User: The target is a phage tail assembly protein from Gammaproteobacteria.

Target sequence: MTQATQDTSEPTLPKWLKLVDESVTVTLKYPTLISGVLTDSLTMRAPSLKDWRASKIAGNGDYEKQELSLFGSLTGLSEVELLTLKFKDYQRLTAGYFRLVEEDDV

Starting nanobody, numbered sequentially along the chain: AVQLQASGGGFVQPGGSLRLSCAASGFPVKPFKMGWFRQAPGKEREFVSYIDDSGGSTYYEDSVKGRFTISRDNSKNTVYLQMNSLRAEDTATYYCAASLYVFGFRSSKGYLYWGQGTQVTVSS

This is the structural model for those sequences.
């Protein structure tokens, strides 16, 4: 019986996204000063049900507020800091969020 | 400013097809999540379809599943809605909308930017 070694090392993830067990690290296209420190990546932890419920309360029917509250809790950023991210970098965060909460092969 | 322009509406017989387009302009908007909504006279605006910024996640309102297909061409910042097997109850003004956010994508309140609508009329 002959079996070839298969190499599956090529990632399906974008270069700017690293998925680890309980978190995702997003490389920023535009490094940003956060609390006086030039930051070129953000790490988002996987949300718990407690996190989701807290964000629902904070949002109070406002989906934008809910998402910013949740993402702030998951990244350790304030909502003000999130709002200063460039659009491309915020969208990189949303891609990371999907990888934490939804299966890639849905 | 971000501008969305929906187009491609028209008159069509039941069973016919139309393809709607929504072009985004005004700044680099290809990362936007996009939705289609429709509103018939005297009714609330209702969710039709959604596509995320990568094109990997799509969602449809139950009454259009299997008949409508959402797609995007990020090189043109354009989203399409292919509508097949059209029915009289699909008659409505169709709107496209854009959001940076994932929450509330089935609700018009989840979207930041809206296009002018395009009329779709399905009649004998």
């Amino acid at each position: 019986m002959t079996q070839a070694t298969q190499d599956t090392s090529e990632p399906t993830l974008p270069k700017w996204l690293k998925l680890v067990d309980e978190s995702v690290t997003v490389t920023l296209k535009y490094p940003t000063l956060i609390s006086g420190v030039l930051t070129d990546s953000l790490t988002m932890r996987a949300p718990s049900l407690k996190d989701w419920r807290a964000s629902k309360i904070a949002g109070n029917g406002d989906y934008e507020k809910q998402e910013l509250s949740l993402f702030g809790s998951l990244t350790g950023l304030s909502e003000v800091e999130l709002l200063t991210l460039k659009f491309k970098d915020y969208q990189r965060l949303t891609a990371g969020y999907f990888r934490l909460v939804e299966e890639d092969d849905v | 400013a971000v501008q969305l322009q929906a187009s491609g509406g028209g008159f069509v017989q039941p069973g016919g097809s139309l393809r709607l387009s929504c072009a985004a302009s005004g700044f680099p908007v290809k990362p936007f999540k996009m939705g289609w909504f429709r509103q018939a006279p005297g009714k609330e605006r209702e969710f039709v379809s959604y596509i995320d910024d990568s094109g990997g996640s799509t969602y449809y309102e139950d009454s259009v599943k299997g008949r409508f297909t959402i797609s995007r061409d990020n090189s043109k910042n354009t989203v399409y809605l292919q509508m097949n097997s059209l029915r009289a109850e699909d008659t409505a003004t169709y709107y496209c909308a854009a959001s940076l956010y994932v929450f509330g994508f089935r609700s018009s309140k989840g979207y930041l930017y809206w296009g002018q609508g395009t009329q779709v009329t399905v009649s004998s």

Advisor: All structures and binding effects here are model predictions, not experimental measurements.

User: Should I expect L to F at position 112 of the binder to leave binding intact, or change it?

Advisor: Leave it about as it is, by prediction. Neither version of this CDR3 residue gives a reliable placement on the target, so there are no contacts to compare. The starting design remains the running best.

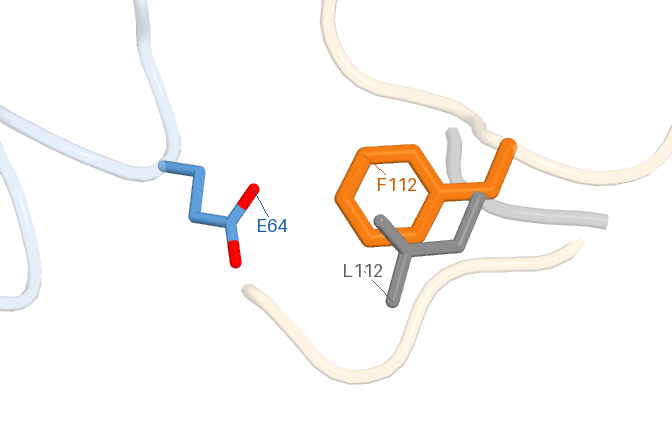
L to F at position 112 with target E64, showing the old side chain in gray, the new in orange and the target residue in blue. Here and below, any dashes link polar atoms that lie close in one sampled model; the text goes by what most predictions agree on, which may be fewer bonds.

User: Does D to L at position 53 cost us anything in binding?

Advisor: No predicted cost, and no gain. This replacement removes a negative charge from CDR2, but the nanobody still has no dependable pose, and the mutant is set aside.

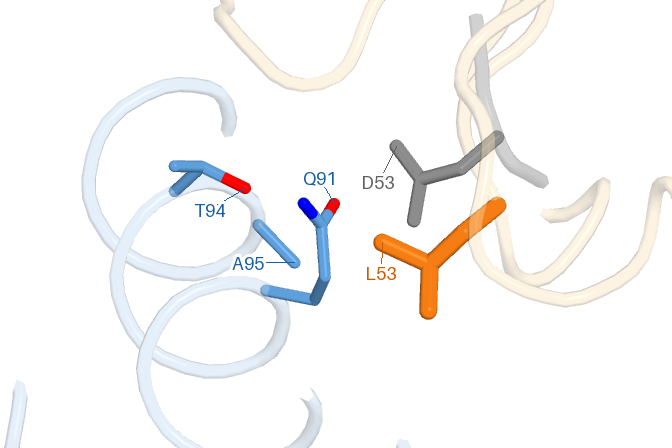
D to L at position 53, with target Q91, T94 and A95.

User: Give a verdict on F to L at position 103: tighter, looser, or the same?

Advisor: Much tighter, in the prediction. The nanobody now takes a well-defined pose, with L103 in CDR3 nestled against target W52, Q66, E67, L70 and Y97 and hydrogen bonding through its backbone to E67. Leucine is hydrophobic like phenylalanine, but smaller and more flexible, which probably suits this pocket among the helices. This mutant becomes the running best.

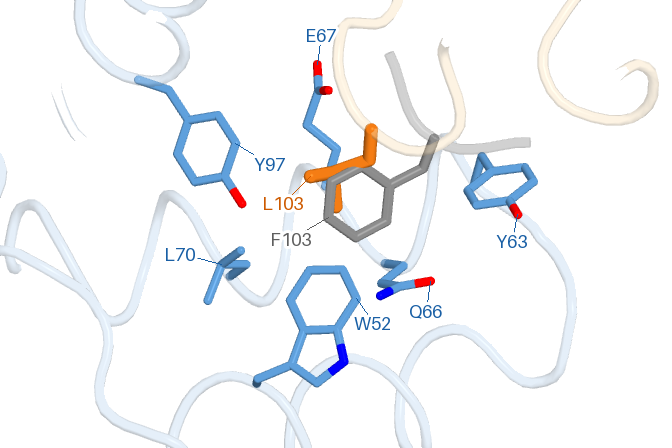
F to L at position 103, with target W52, Q66, E67, L70 and Y97.

User: What's the verdict on P to A at position 31, G to A at position 56 and L to I at position 103 together?

Advisor: Neutral, with predicted binding essentially unchanged. In CDR1, A31 loses proline's contact with target F87 but keeps the backbone hydrogen bond to Q91. In CDR2, A56 only grazes target R99, where glycine makes a backbone hydrogen bond. Binder I103 stays in the pocket, exchanging target L70 for Y63. The combination seems tolerated, but it is not carried forward.

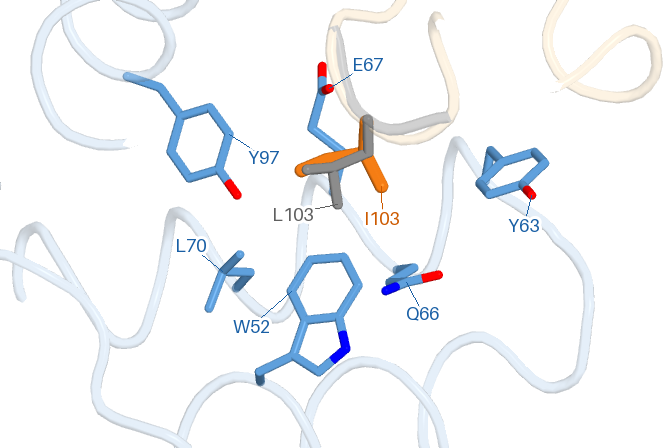
L to I at position 103, with target W52, Y63, Q66, E67, L70 and Y97.

User: Up, down, or flat: binding after D to S at position 53?

Advisor: Flat, as modelled. Binder D53 rests against target Q91, which serine hardly reaches. Q91 gains hydrogen bonds with binder K33 and the L100 backbone and loses one with the P31 backbone, while binder K30 nears the like-charged target K88. These changes may cancel out. The running best stands.

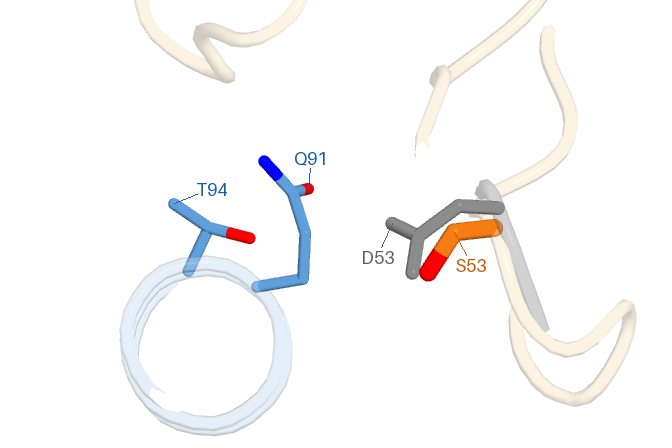
D to S at position 53, with target Q91 and T94.

User: If the mutant with D to Y at position 52 were made, would it lose grip on the target?

Advisor: Yes, its grip is expected to loosen. Binder D52 in CDR2 only brushes target A95, whereas tyrosine lies against T94 and F98 and hydrogen bonds to the T94 backbone. However, the pose moves. Binder Y101 gains target Y90, but target E102 loses its packing with binder F105 and its salt bridge with R106. Making room for the ring apparently costs more than it earns, so D52 stays.

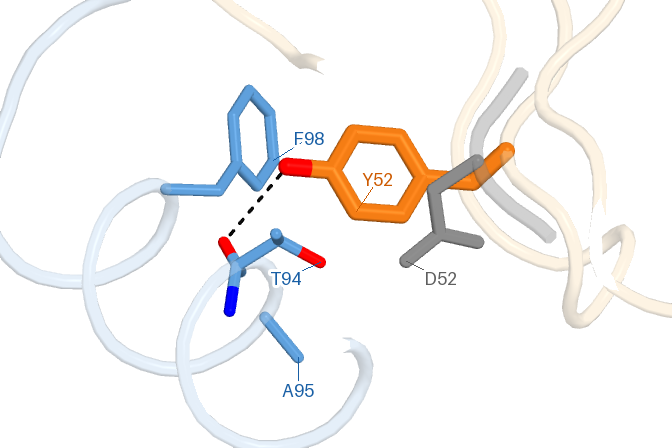
D to Y at position 52, with target T94, A95 and F98.

User: Should I expect S to K at position 57, Y to N at position 101 and L to Y at position 103 to leave binding intact?

Advisor: No, predicted binding changes greatly for the worse. In the running best, binder S57 touches target F98 and hydrogen bonds to R99, binder Y101 lies along target E64 and E67 with a hydrogen bond to E64, and L103 fills the pocket. The mutant has no trustworthy pose, and the blame cannot be assigned to any one replacement. None is kept.

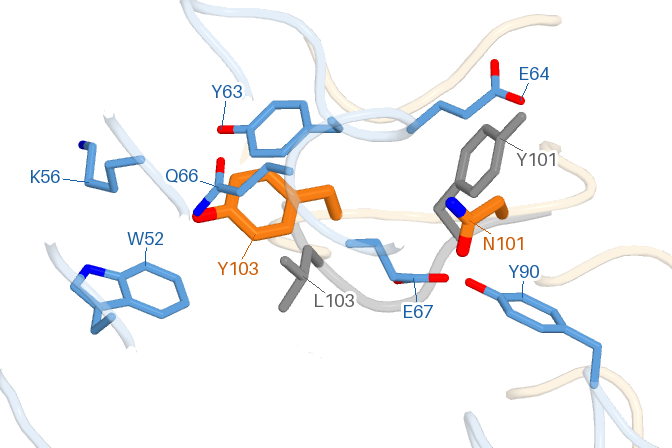
L to Y at position 103 and Y to N at position 101, laid onto the earlier design's pose, with target W52, Y63, E64, Q66 and E67.

User: Does S to V at position 54 cost us anything?

Advisor: No, it gains predicted binding. Serine at this CDR2 position has no consistent partner, while valine sits against target W16 and Q91, plausibly because its methyl groups suit the nonpolar tryptophan ring. Nearby, hydrogen bonds form from the binder's G55 backbone to target R99 and from binder S57 to target E103. V54 joins L103 in the running best.

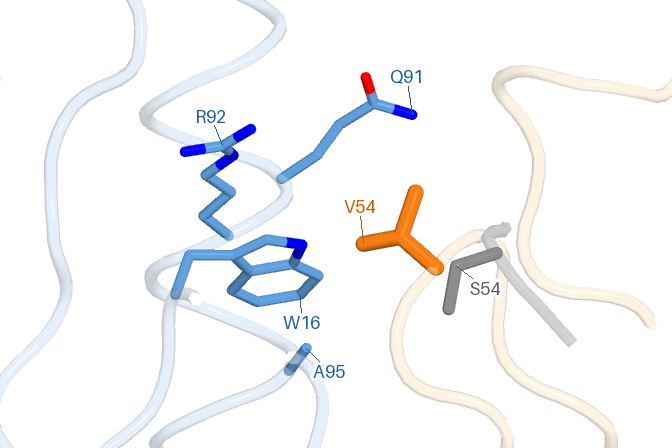
S to V at position 54, with target W16, Q91, R92 and A95.

User: Tighter, looser, or the same with Y to S at position 50?

Advisor: Far looser, by prediction. Binder Y50 in CDR2 leans on target F98, and with serine the nanobody can no longer be placed reliably. Serine is probably too short to stand in for that aromatic contact, so Y50 stays.

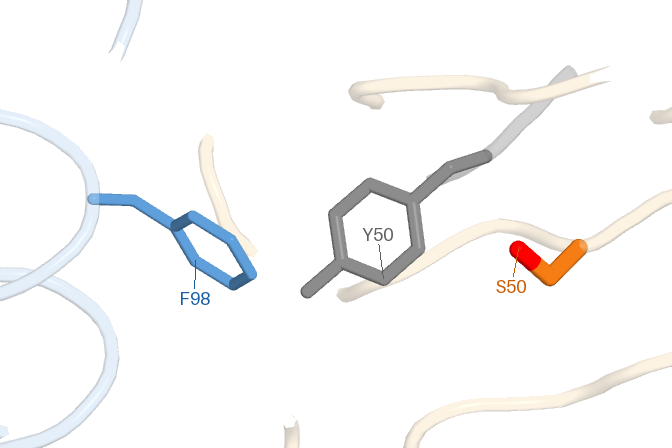
Y to S at position 50, with target F98.

User: What's the verdict on G to Q at position 55, G to R at position 56 and S to W at position 57?

Advisor: Very unfavourable, with much weaker computed binding. Binder Q55 loses glycine's backbone hydrogen bond to target R99. Binder R56 reaches target L13 and the T12 backbone, and W57 covers target A95, F98 and R99 without serine's hydrogen bonds. Despite new CDR3 contacts with target Y90 and Y63, binder D53 lets go of Q91, and V54 of W16. Together, the bulky side chains seem to unseat this CDR2 turn, and the mutant is dropped.

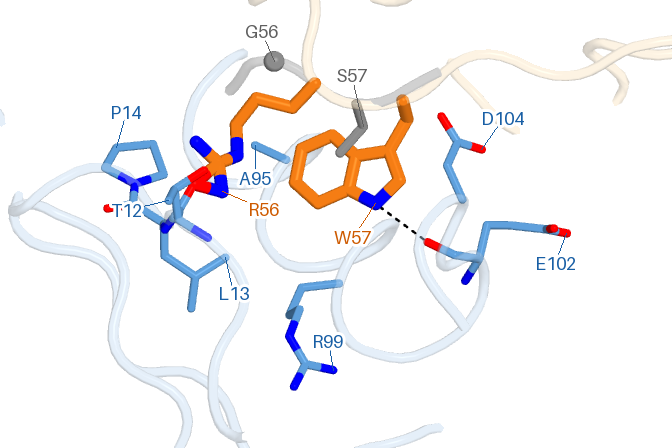
S to W at position 57 and G to R at position 56, with target T12, L13, A95 and R99.

User: Up, down, or flat after S to W at position 57 alone?

Advisor: Down, in the prediction. Tryptophan spreads over target P14, L17, A95, F98 and R99, but serine's hydrogen bonds to target R99 and E103 disappear, as does the one from the binder's G55 backbone to R99. The wider contact apparently fails to make up for the fit of a small polar residue. S57 stays.

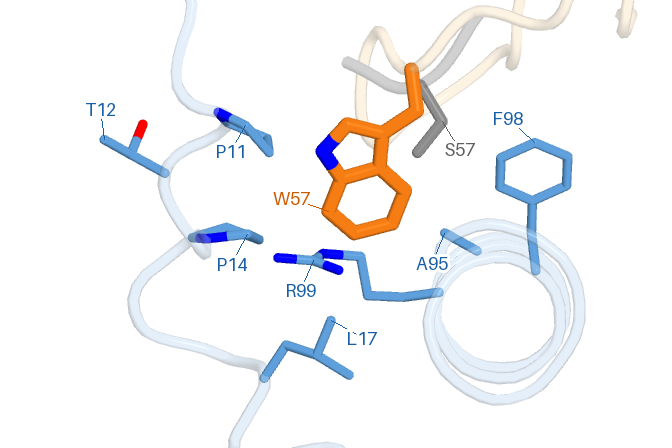
S to W at position 57, with target P14, L17, A95, F98 and R99.

User: Would a mutant with S to T at position 57 lose grip?

Advisor: Yes, its modelled grip loosens sharply. Threonine keeps the contact with target F98 and the hydrogen bond to R99, losing only the bond to E103. Tryptophan loses that too and suffers less, so the contacts don't explain the size of the drop. The running best keeps serine.

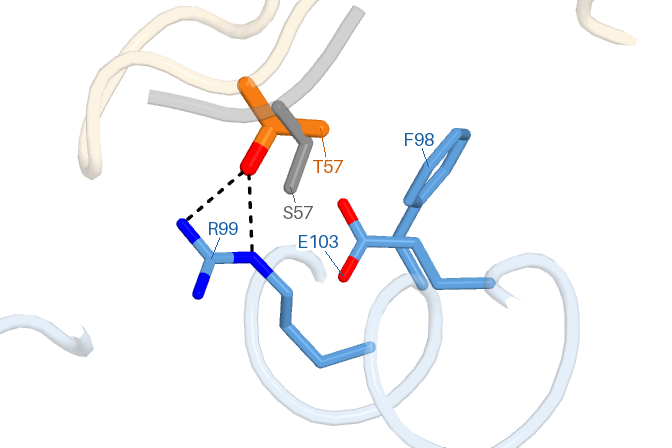
S to T at position 57, with target F98, R99 and E103.

User: Should I expect K to L at position 33 to leave binding intact, or change it?

Advisor: Change it, much for the worse, as predicted. Binder K33 in CDR1 lies against target T94 and hydrogen bonds to it. Leucine, shorter and lacking the amino group, scarcely reaches it. The nanobody shifts, bringing its Y101 onto target Y90 but taking V54 off W16 and Q91 and breaking the bond from G55 to target R99. Lysine may help hold CDR2 in register, and it stays.

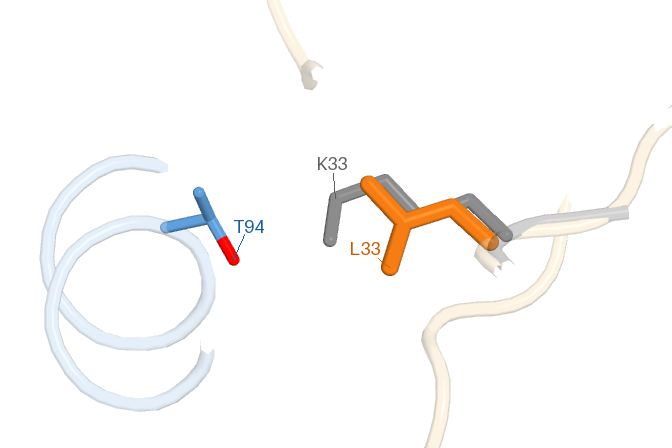
K to L at position 33, with target T94.

User: Do D to S at position 53, Y to T at position 101 and S to D at position 107 cost us anything?

Advisor: No, together they gain predicted binding. Binder S53 keeps a hydrogen bond to target Q91, with less packing. In CDR3, T101 still meets target E64 and E67 without tyrosine's hydrogen bond, and D107 adds a hydrogen bond to the existing contact with target Y63. Binder V102 loses touch with target F71. No single replacement can take the credit, and all three enter the running best.

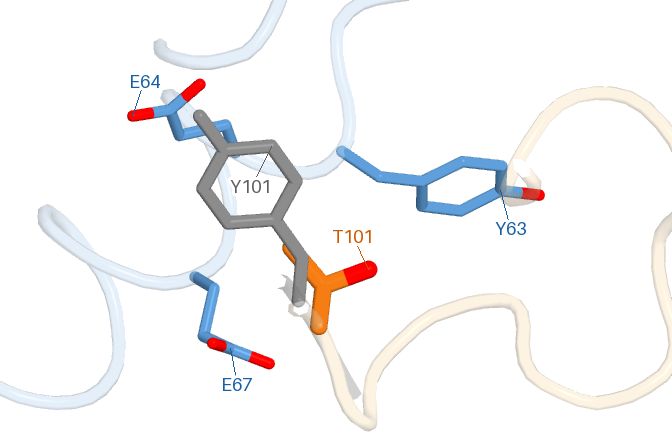
Y to T at position 101, with target Y63, E64 and E67.

User: Give a verdict on G to Y at position 56: tighter, looser, or the same?

Advisor: Looser, as computed. Binder G56 only skims target R99, while tyrosine contacts L13, P14, L17 and R99. Yet binder G55 and S57 both lose their hydrogen bonds to R99, and target Q91 swaps its bond with binder P31 for one with K33. The ring probably disturbs the polar network around R99, so glycine stays.

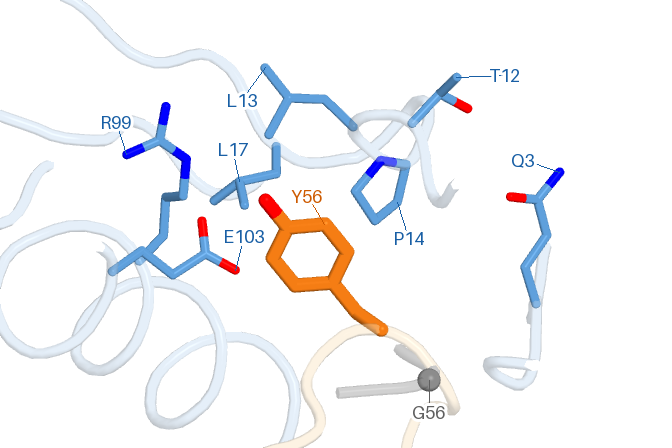
G to Y at position 56, with target L13, P14, L17 and R99.

User: What's the verdict on D to V at position 107?

Advisor: Neutral, with predicted binding about the same. Valine still rests on target Y63 but cannot make aspartate's hydrogen bond, which suggests that this bond is dispensable. The running best keeps D107.

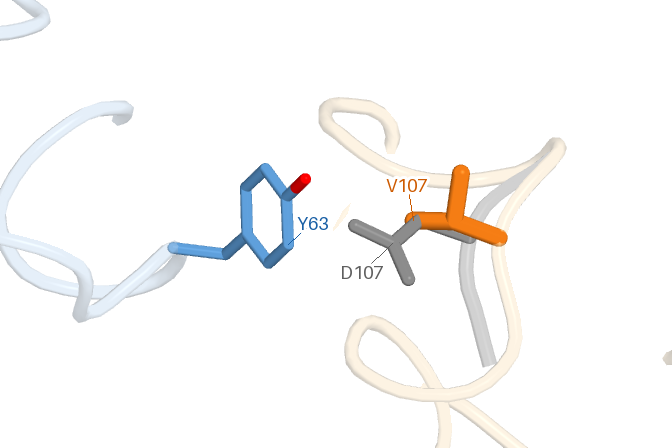
D to V at position 107, with target Y63.

User: Up, down, or flat: binding after L to F at position 103?

Advisor: Far down, by prediction. Phenylalanine keeps the backbone hydrogen bond to target E67 and most of leucine's neighbours, but it loses target W52 and meets Y63 and F71 instead. The flat, rigid ring seems a poorer match for the pocket's shape, so L103 stays.

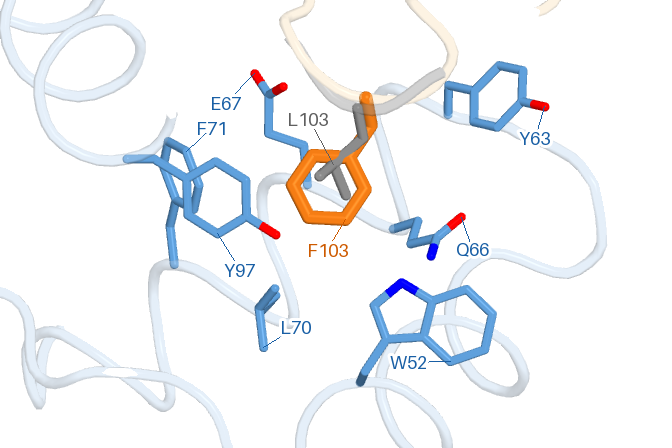
L to F at position 103, with target W52, Y63, E67, F71 and Y97.

User: Would a mutant with S to L at position 53, T to H at position 101 and L to F at position 103 lose grip?

Advisor: Yes, its grip is expected to loosen greatly. Binder L53 touches target Q91 without a hydrogen bond, H101 keeps target E64 but loses E67, and F103 again misses target W52. The pose moves, so target Q91 bonds to binder K33 and the L100 backbone but leaves V54, and binder G55 loses its bond to R99. Phenylalanine alone causes a large predicted loss and could account for this one. The mutant is not kept.

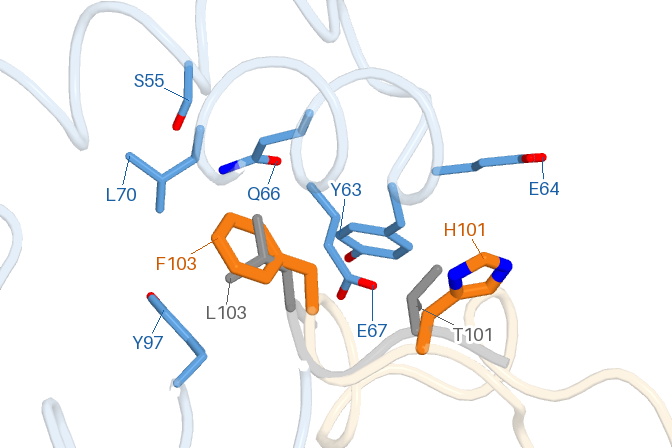
L to F at position 103 and T to H at position 101, with target Y63, E64, Q66, E67 and Y97.

User: Which design is best overall?

Advisor: The best carries F to L at position 103, S to V at position 54, D to S at position 53, Y to T at position 101 and S to D at position 107. It is predicted to bind far better than the start, with a confidently modelled interface.

Final sequence: AVQLQASGGGFVQPGGSLRLSCAASGFPVKPFKMGWFRQAPGKEREFVSYIDSVGGSTYYEDSVKGRFTISRDNSKNTVYLQMNSLRAEDTATYYCAASLTVLGFRDSKGYLYWGQGTQVTVSS

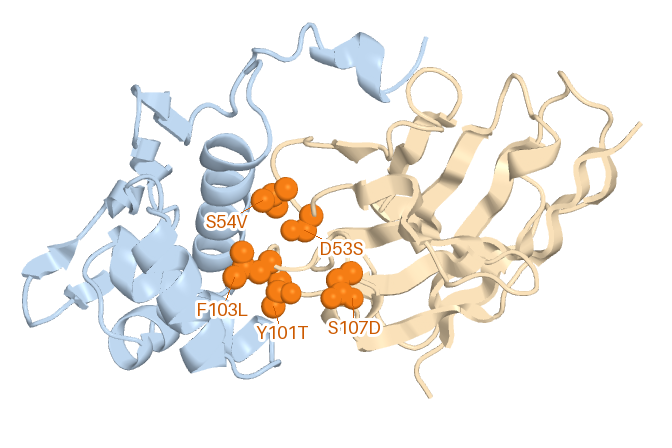
The whole final complex, with the target in pale blue, the binder in pale orange and the side chains that differ from the start as orange spheres.

User: What does this target want from a binder?

Advisor: In CDR3, the predictions favor an aliphatic side chain at position 103, in the pocket lined by target W52, L70 and Y97. Leucine suits it, and isoleucine is tolerated in one combination. The backbones of binder V102 and L103 hydrogen bond to target E67, while binder F105 and R106 engage target F98 and E102. Position 107 accepts either aspartate or valine against target Y63.

In CDR2, they favor tyrosine at 50 against target F98, a compact hydrophobic residue at 54 against target W16, and small residues at 55 to 57, with serine at 57 bonding to target R99 and E103. In CDR1, they favor lysine at 33 for target T94.

They argue against phenylalanine at binder position 103, tyrosine at 52 or 56, serine at 50, leucine at 33, and tryptophan or even threonine at 57. In these models, a larger side chain often touches more of the target yet binds less well, so added contact looks most useful when it leaves the neighbouring hydrogen bonds in place.